User: The target is an SgcJ/EcaC family oxidoreductase from an Actinomycetes bacterium. Its site spans a helix, several strands and neighboring loops, and the binder is a nanobody.

Target sequence: MTVAEVDAVAQAFHDGVANRDAAGLASLYAENGRFLPAGMEPCEGRTEIQSAMQQLLDMGARSLDVEPLDVREAGDMTIEYGRYTLGIEPEGGEAMTEIGKYVVVHEAQQDGSTKIVLDIFNSNTPAG

Starting nanobody: EVQLVESGGGLVQAGGSLRLSCVASGITIDKSPMAWYRQPPGNERDWVATIFFGFKIYADSVKGRFTVSRDNAKNTLYLQMNSLEPEDTATYYCWDRPSEIWGQGTLVTVSS

Co-folded model of the target and the binder:
């Protein structure tokens, strides 16, 4: 993937959260993609990923900034390391920020698109 | 049917500790955003803590004193409450956002 293509995916994450578009967020993943949050079993496939994204939005996620920091190509795959900043306002609470890091693997699809096949991330906040 | 059952409340002296439990049935909590809320006597429910995606986030009034956690094998959410203050007196509820189900609550009374 080019730098511009990586940045377009980052913008799609930003826009998906801002527009509360769980389906749009899930569409960034391959049909067999895996979403790997800390402290839970993997979300497998777009249906589970869309449900997880909807729950994140419903929990109070308001903004997501994604900053790609390192991008490496390996055949049909692009490996991306970066930082995220998630703005959250829980119901009955105040706005707060979660900062973390991720590794994402993009894979070229048979239709010529590129989709996320693996997404692992975790918070920089110390485990309590 | 989704059920959430809180336990572990009681009377405790200021400075003391309690651990609340919320046992879930009818859902698997490992992929759900789970939260603790509390309702002080005569007041509305206030958010206390949320656990989701490995995020553990806390209201400012409890940060550093309370810890939310879960045991996925036991389908149980916990709230460890340390350095309790009289202002922590409330009925504590666990909340499963996807089902929109509240538990019955467990009363915590903190005396001077």
């Amino acid at each position: 993937m080019t730098v511009a293509e990586v940045d377009a995916v980052a913008q799609a994450f930003h826009d998906g959260v801002a527009n509360r578009d769980a389906a749009g967020l899930a569409s960034l993943y391959a049909e067999n993609g895996r979403f790997l949050p800390a402290g839970m079993e993997p979300c497998e496939g777009r249906t589970e990923i869309q449900s997880a994204m909807q729950q994140l939005l419903d929990m109070g996620a308001r903004s997501l900034d994604v900053e790609p920091l390192d991008v490496r190509e390996a055949g049909d795959m692009t490996i991306e390391y970066g930082r995220y900043t998630l703005g959250i306002e829980p119901e009955g609470g105040e706005a707060m920020t979660e900062i973390g890091k991720y590794v994402v693997v993009h894979e070229a699809q048979q239709d010529g698109s590129t989709k996320i096949v693996l997404d692992i991330f975790n918070s920089n906040t110390p485990a309590g | 049917e989704v059920q959430l059952v809180e336990s572990g409340g009681g009377l405790v002296q200021a400075g003391g500790s309690l651990r609340l439990s919320c046992v879930a049935s009818g859902i698997t909590i490992d992929k759900s955003p789970m939260a603790w809320y509390r309702q002080p006597p005569g007041n509305e429910r206030d958010w206390v803590a949320t656990i989701f995606f490995g995020f553990k986030i806390y209201a400012d009034s409890v940060k550093g004193r309370f810890t939310v956690s879960r045991d996925n094998a036991k389908n149980t959410l916990y709230l460890q409450m340390n350095s309790l203050e009289p202002e922590d007196t409330a009925t504590y509820y666990c909340w499963d956002r996807p089902s929109e189900i509240w538990g019955q609550g467990t009363l915590v009374t903190v005396s001077s």

How do they meet?

Reply: All structures and binding outcomes here are computed predictions, not measurements. Numbering runs sequentially along each chain, without an antibody scheme.

The nanobody's second binding loop, CDR2, lays Phe52, Phe53, Phe55 and Ile57 against a largely hydrophobic surface. CDR1 meets the target loop around Met40 and the helix carrying Gln55 and Met59. CDR3 also reaches that helix, while the framework meets the target loop around Pro90.

User: What does p.Phe52Ile + p.Phe55Asp do to the nanobody? In CDR2, Phe52 touches target Gln55, Leu56 and Met59, while Phe55 touches target Tyr84, Leu86, Glu98, Phe121 and Ser123.

Reply: This variant ranks far worse, so the starting design remains the template, the best design so far. No reliable binding arrangement emerges. Losing both rings and placing a negative charge near target Glu98 could each contribute.

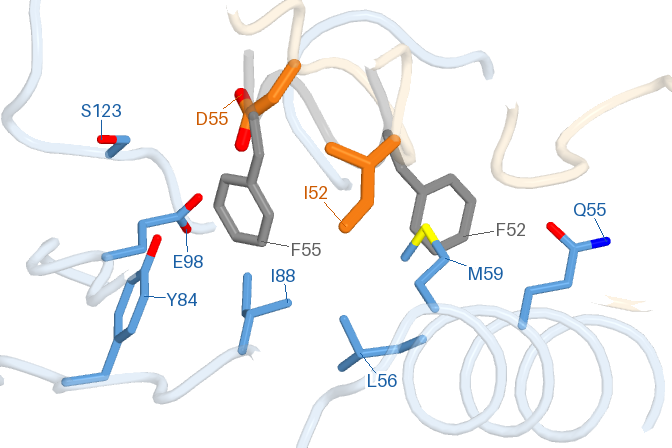
Binder changes p.Phe52Ile + p.Phe55Asp near target Gln55, Leu56, Tyr84 and Glu98, with old side chains gray, new ones orange and target residues blue. Only one of the repeated predictions is pictured each time, with dashes for its possible hydrogen bonds; a bond that most other predictions lack is treated as absent in the text.

User: What about p.Thr50Met? This CDR2 threonine rests against target Met59.

Reply: It is predicted to weaken binding and is dropped. Methionine still meets target Met59, but binder Tyr37 loses its hydrogen bond to the target's Glu91 backbone. The longer side chain may nudge the framework away without finding new partners.

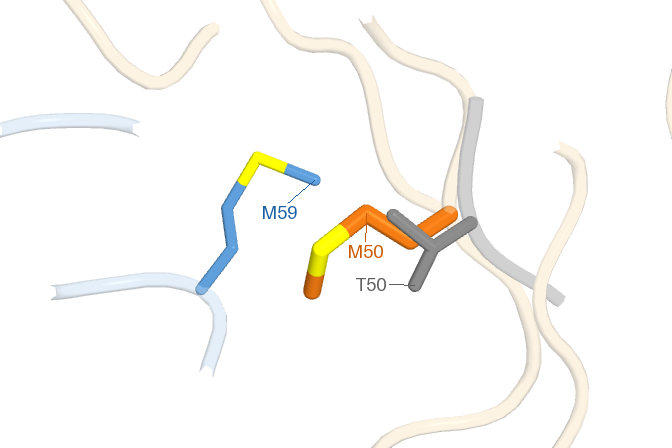
Binder change p.Thr50Met beside target Met59.

User: And p.Arg97Asn + p.Pro98Lys in CDR3? Arg97 touches target Asp58, hydrogen-bonds to its backbone and forms a salt bridge with target Glu91. Pro98 touches target Gln55.

Reply: The pair ranks better and becomes the template. Asn97 lies against target Asp58 and Met59, and Lys98 keeps the contact with target Gln55. The salt bridge appears dispensable. A shorter side chain or a loop freed from proline may suit the helix, but neither change is isolated.

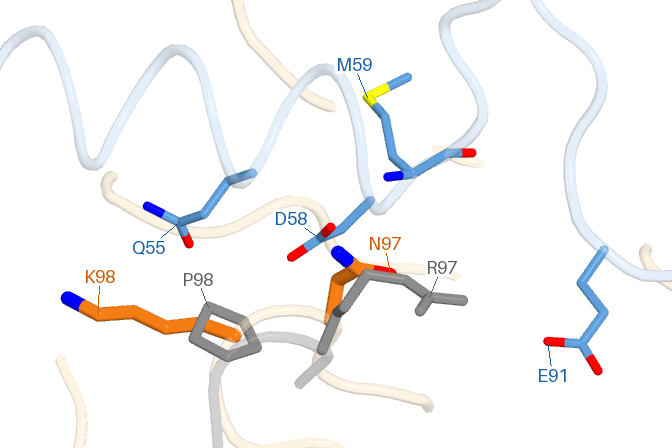
Binder changes p.Arg97Asn + p.Pro98Lys with target Gln55, Asp58, Met59 and Glu91.

User: How does p.Lys31Arg + p.Gly54Leu fare? CDR1's Lys31 touches target Met40, and its backbone hydrogen-bonds to target Gln55. CDR2's Gly54 shares a backbone hydrogen bond with target Ala38.

Reply: By the model, it is far less likely to bind, and the template stays. Its placement is uncertain. Glycine lets backbones approach closely, so leucine may crowd that spot, although arginine could also contribute.

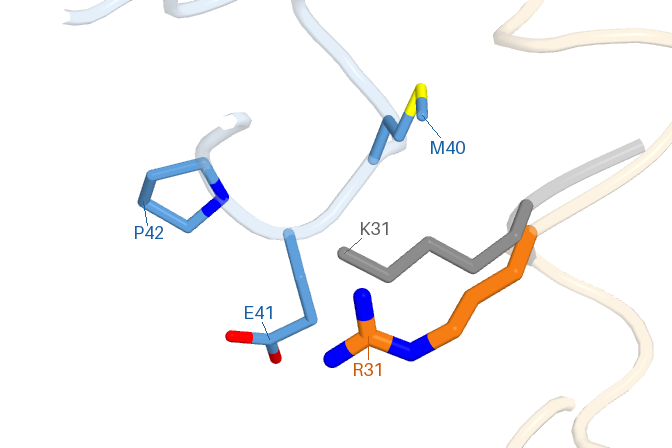
Binder change p.Lys31Arg near target Met40, Glu41 and Pro42.

User: What of p.Ser32His + p.Tyr58Glu? Ser32 in CDR1 only grazes target Gln55, as Tyr58 in CDR2 does target Met96.

Reply: They are predicted to destabilize the complex greatly and are discarded. Both new residues remain peripheral. Binder Asn72 gains a hydrogen bond to the target's Gly39 backbone, but binder Pro33, Trp47 and Asn97 lose contact with target Met59, Met96 and Asp58, respectively. The harm may be indirect, perhaps through histidine reshaping CDR1.

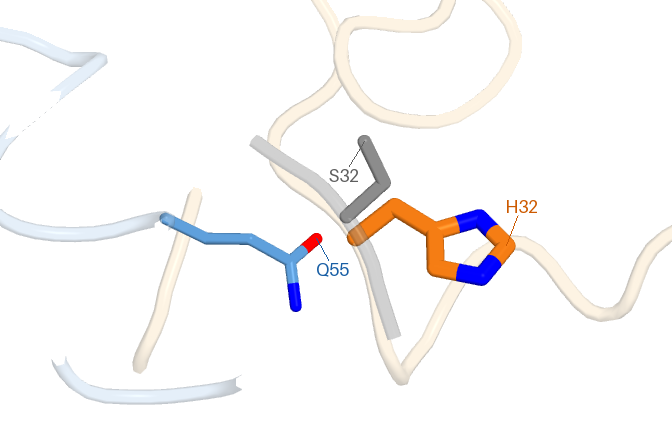
Binder change p.Ser32His beside target Gln55.

User: And p.Asp30Ser + p.Phe55Ile? CDR1's Asp30 skims target Gly39, Met40 and Glu41, while Phe55 covers the target strands around Tyr84 and Phe121.

Reply: This ranks worse, leaving the template in place. Ser30 stays marginal. Ile55 meets target Ile88 and Glu98 but gives up the ring's other partners, and neighboring contacts rearrange. A branched side chain probably covers this surface less well than a flat ring, though the serine's effect is unresolved.

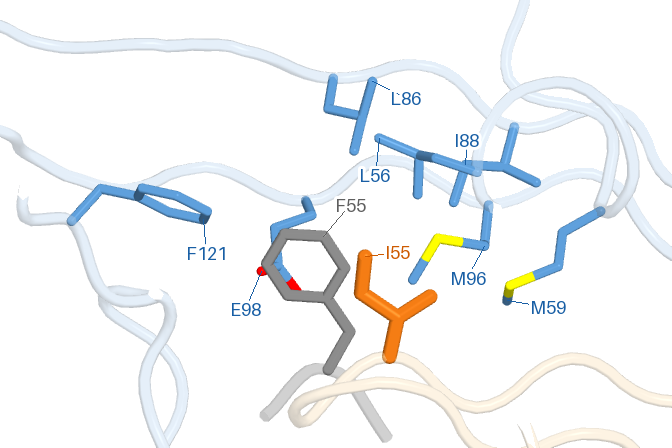
Binder change p.Phe55Ile among target Leu86, Ile88, Glu98 and Phe121.

User: What does p.Phe55Tyr do alone, at that same patch of strands?

Reply: It is predicted to weaken binding sharply, so phenylalanine stays. The model cannot place this variant reliably. Since tyrosine adds only a hydroxyl, the patch may lack room for that group or a partner to compensate for burying it.

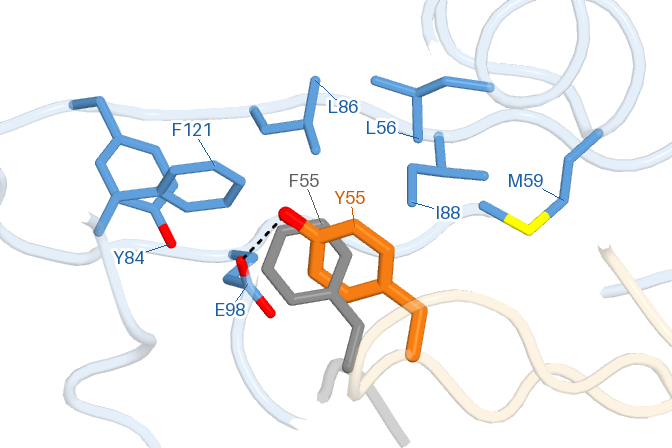
Binder change p.Phe55Tyr near target Tyr84, Leu86, Glu98 and Phe121.

User: How about p.Phe53Leu + p.Tyr58Glu? CDR2's Phe53 contacts target Phe35, Pro37, Met40, Ala52, Leu56 and Phe121, and Tyr58 brushes target Met96.

Reply: The model makes this variant more likely to bind, and both changes carry forward. Leu53 retains target Phe35, Pro37, Met40 and Leu56, while Glu58 stays peripheral. Binder Phe55 trades target Ser123 for Leu56, and binder Asn72 bonds to the target's Gly39 backbone.

Leucine may let the loop settle more comfortably. Glu58 also appeared in a much poorer variant, which shows why a pair's outcome cannot simply be assigned to one member.

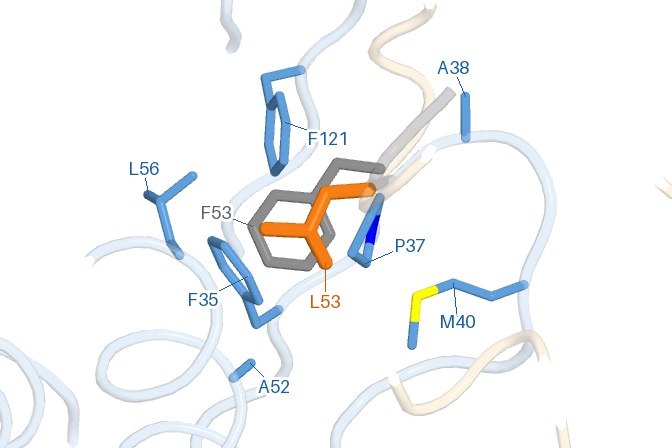
Binder change p.Phe53Leu among target Phe35, Pro37, Met40 and Leu56.

User: What happens with p.Lys31Tyr + p.Gly54Phe? Lys31 now only brushes target Met40 and Gln55, and Gly54 keeps its backbone bond to target Ala38.

Reply: It ranks far worse and is set aside. There is no trustworthy arrangement to inspect. A ring replacing glycine could obstruct the close backbone approach, but the tyrosine's share is unknown.

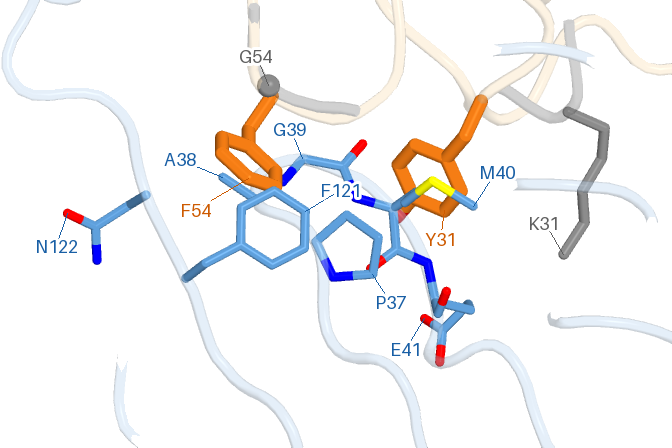
Binder changes p.Lys31Tyr + p.Gly54Phe laid onto the template's pose, near target Ala38, Met40 and Phe121.

User: And p.Asp30Phe + p.Leu53Tyr? Asp30 now leans on target Met40, and Leu53 sits among target Phe35, Pro37, Met40 and Leu56.

Reply: Strong destabilization is predicted, so the template holds. The new contacts cannot be assigned with confidence. Position 53 accepts both phenylalanine and leucine, suggesting that tyrosine's hydroxyl suits this greasy patch poorly, although the added bulk at 30 may also matter.

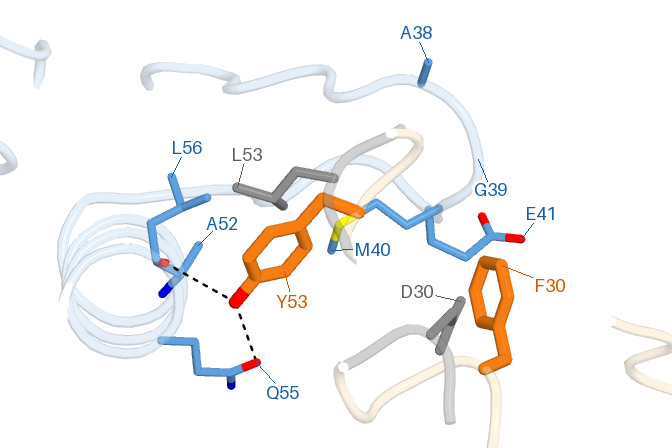
Binder changes p.Asp30Phe + p.Leu53Tyr near target Met40, Glu41, Ala52 and Leu56.

User: What about p.Gly54Trp alone, replacing the glycine bonded to target Ala38?

Reply: It is less likely to bind, by the model, and is not kept. Tryptophan reaches target Phe35, Pro37, Leu56 and Phe121 and hydrogen-bonds to target Glu98. However, the nanobody shifts, losing the Ala38 bond and framework contacts with target Pro90 and Glu91. The new packing apparently fails to repay that displacement.

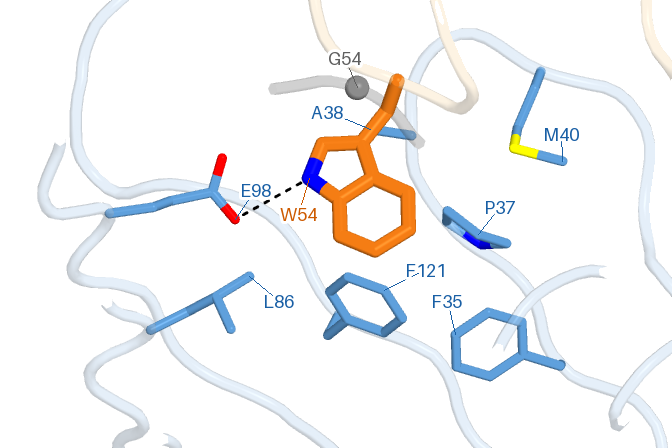
Binder change p.Gly54Trp among target Phe35, Pro37, Ala38, Glu98 and Phe121.

User: And p.Gly54Gln + p.Glu58Val? Gly54 has that same backbone bond, and Glu58 lightly touches target Met96.

Reply: This ranks far below the template, which stays. Gln54 contacts target Ala38, Phe121 and Asn122 and hydrogen-bonds to target Tyr84 and Glu98, while Val58 grazes target Gly93. The backbone bond disappears, as does binder Tyr37's bond to target Glu91. Even a polar side chain at 54 may disturb the fit, though valine could share responsibility.

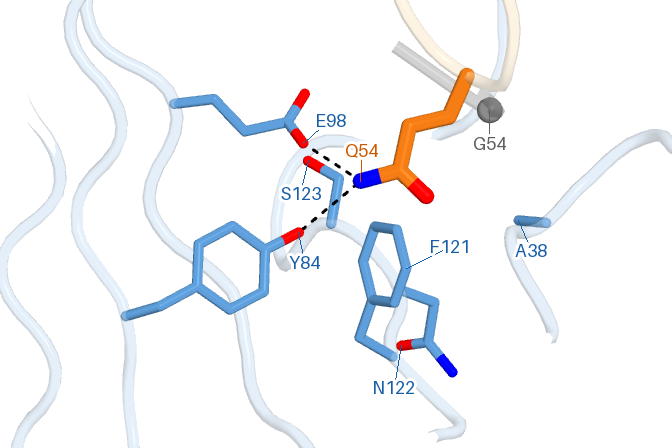
Binder change p.Gly54Gln with target Ala38, Tyr84, Glu98 and Asn122.

User: What does p.Phe55Leu + p.Ile57Asn do? Phe55 now touches target Leu56, Tyr84, Leu86, Glu98 and Phe121, and its CDR2 neighbor Ile57 touches target Ile88 and Glu98.

Reply: Predicted binding weakens greatly, and neither change is retained. No dependable pose emerges. Removing the ring while making its neighbor polar probably strips hydrophobic cover from the target's strands.

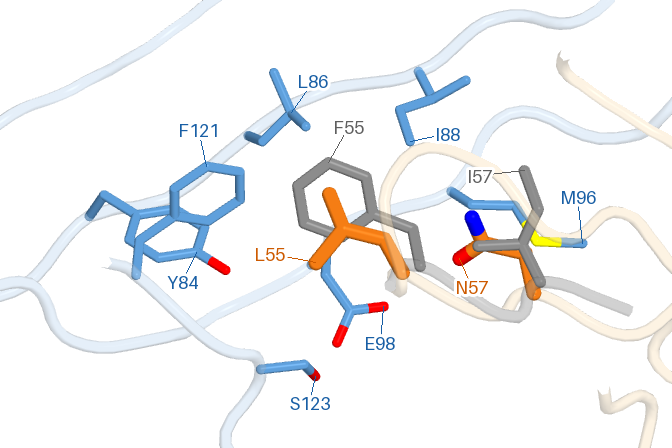
Binder changes p.Phe55Leu + p.Ile57Asn near target Tyr84, Leu86, Ile88 and Glu98.

User: How about p.Thr28Asp? This CDR1 threonine has no persistent contact with the target.

Reply: It is predicted to stabilize the complex and joins the template. Aspartate has no persistent partner on the target either, so the contacts do not explain the gain.

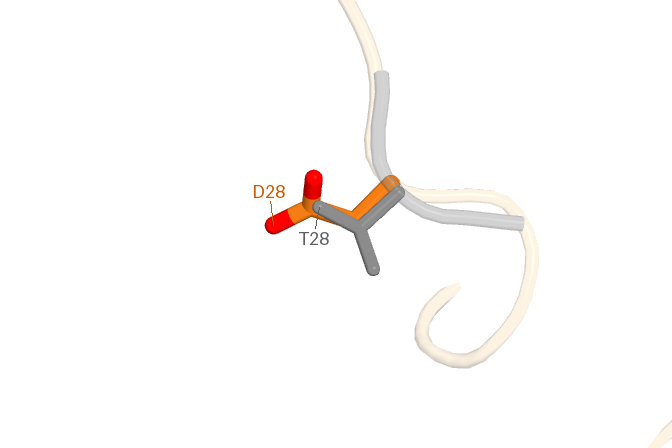
Binder change p.Thr28Asp, with no target residue near enough to draw.

User: And p.Gly54Leu + p.Lys98Tyr? Gly54 bonds to the target's Ala38 backbone, and CDR3's Lys98 rests against target Gln55.

Reply: The model finds binding far less likely, so the template is unchanged. The variant has no convincing placement. Crowding at 54 would fit the other glycine replacements, but the tyrosine's effect cannot be separated.

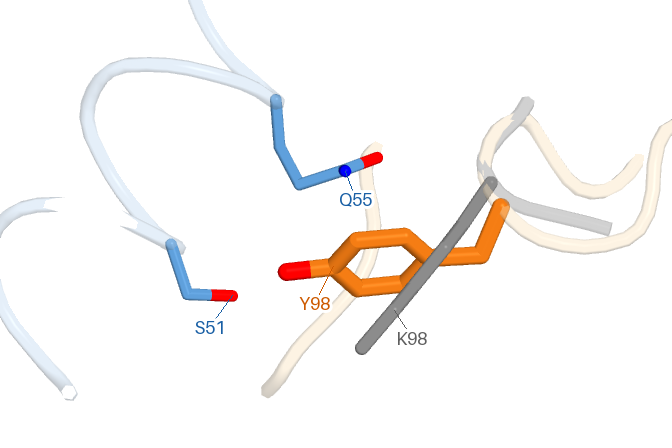
Binder change p.Lys98Tyr laid onto the template's pose, beside target Ser51 and Gln55.

User: What about p.Phe52Tyr? This CDR2 ring lies along target Gln55, Leu56 and Met59.

Reply: It ranks about the same, and the template keeps phenylalanine. Tyrosine preserves those contacts and adds a hydrogen bond to the target's Ala52 backbone. That bond may only offset the cost of taking the hydroxyl out of water.

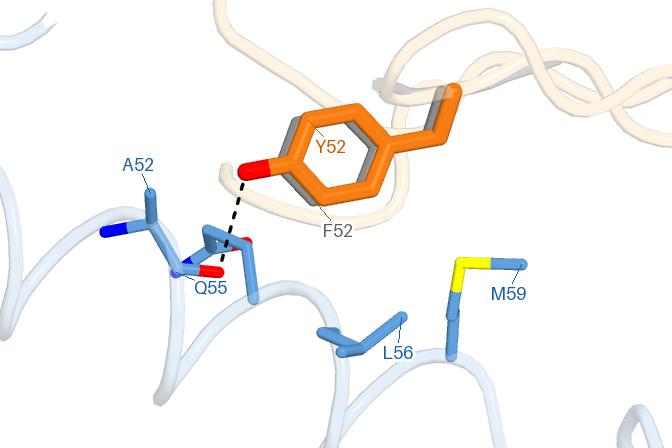
Binder change p.Phe52Tyr with target Ala52, Gln55, Leu56 and Met59.

User: And p.Pro33Leu + p.Ser99Asn? CDR1's Pro33 touches target Gln55 and Met59, while CDR3's Ser99 has no lasting target contact.

Reply: The pair is predicted to strengthen binding and becomes the template. Leu33 keeps both contacts and adds a hydrogen bond from its backbone to target Gln55, while Asn99 finds no regular partner. Binder Asp30 and Lys31 gain bonds to the backbones of target Glu41 and Pro42, though some contacts elsewhere go, including binder Tyr37's bond to target Glu91.

Replacing proline frees a backbone NH and may let CDR1 settle closer, but a contribution from Asn99 cannot be excluded.

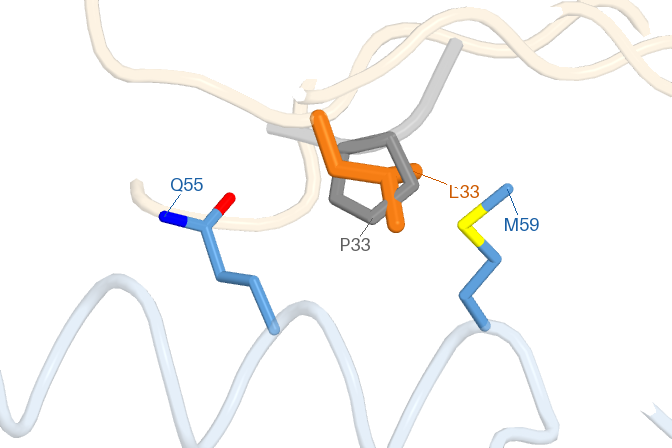
Binder change p.Pro33Leu beside target Gln55 and Met59.

User: Which design is best overall?

Reply: The one carrying p.Thr28Asp + p.Pro33Leu + p.Phe53Leu + p.Tyr58Glu + p.Arg97Asn + p.Pro98Lys + p.Ser99Asn. It ranks far better than the start, and its interface is predicted with confidence.

Final nanobody: EVQLVESGGGLVQAGGSLRLSCVASGIDIDKSLMAWYRQPPGNERDWVATIFLGFKIEADSVKGRFTVSRDNAKNTLYLQMNSLEPEDTATYYCWDNKNEIWGQGTLVTVSS

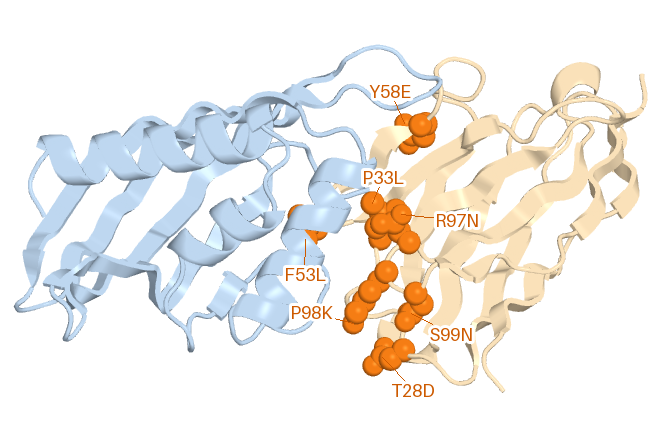
The whole final complex, with the target pale blue, the binder pale orange and side chains that differ from the start as orange spheres.

User: What does this target want from a binder?

Reply: The predictions favor a closely fitted, hydrophobic CDR2. That means phenylalanine or tyrosine at binder position 52 against the helix, a nonpolar residue such as leucine at 53, and glycine at 54 for the backbone bond to target Ala38. Phenylalanine is preferred at 55 against the strands, probably supported by a nonpolar residue at 57.

Around that core, the favored design sets binder Leu33, Thr50, Asn97 and Lys98 along the target helix, and Trp47 against target Pro90. Binder Asp30, Lys31 and Asn72 hydrogen-bond to the backbone of the target loop around Met40, and Lys31 forms a salt bridge with target Glu48. Aspartate at binder position 28 is favored for unclear reasons.

The predictions argue against any of the tried side chains at binder position 54, tyrosine at 55 and methionine at 50. From paired changes only, they also discourage smaller or charged residues at 55, tyrosine at 53 and asparagine at 57. Overall, they favor preserving the fit of CDR2 over adding contacts that displace it.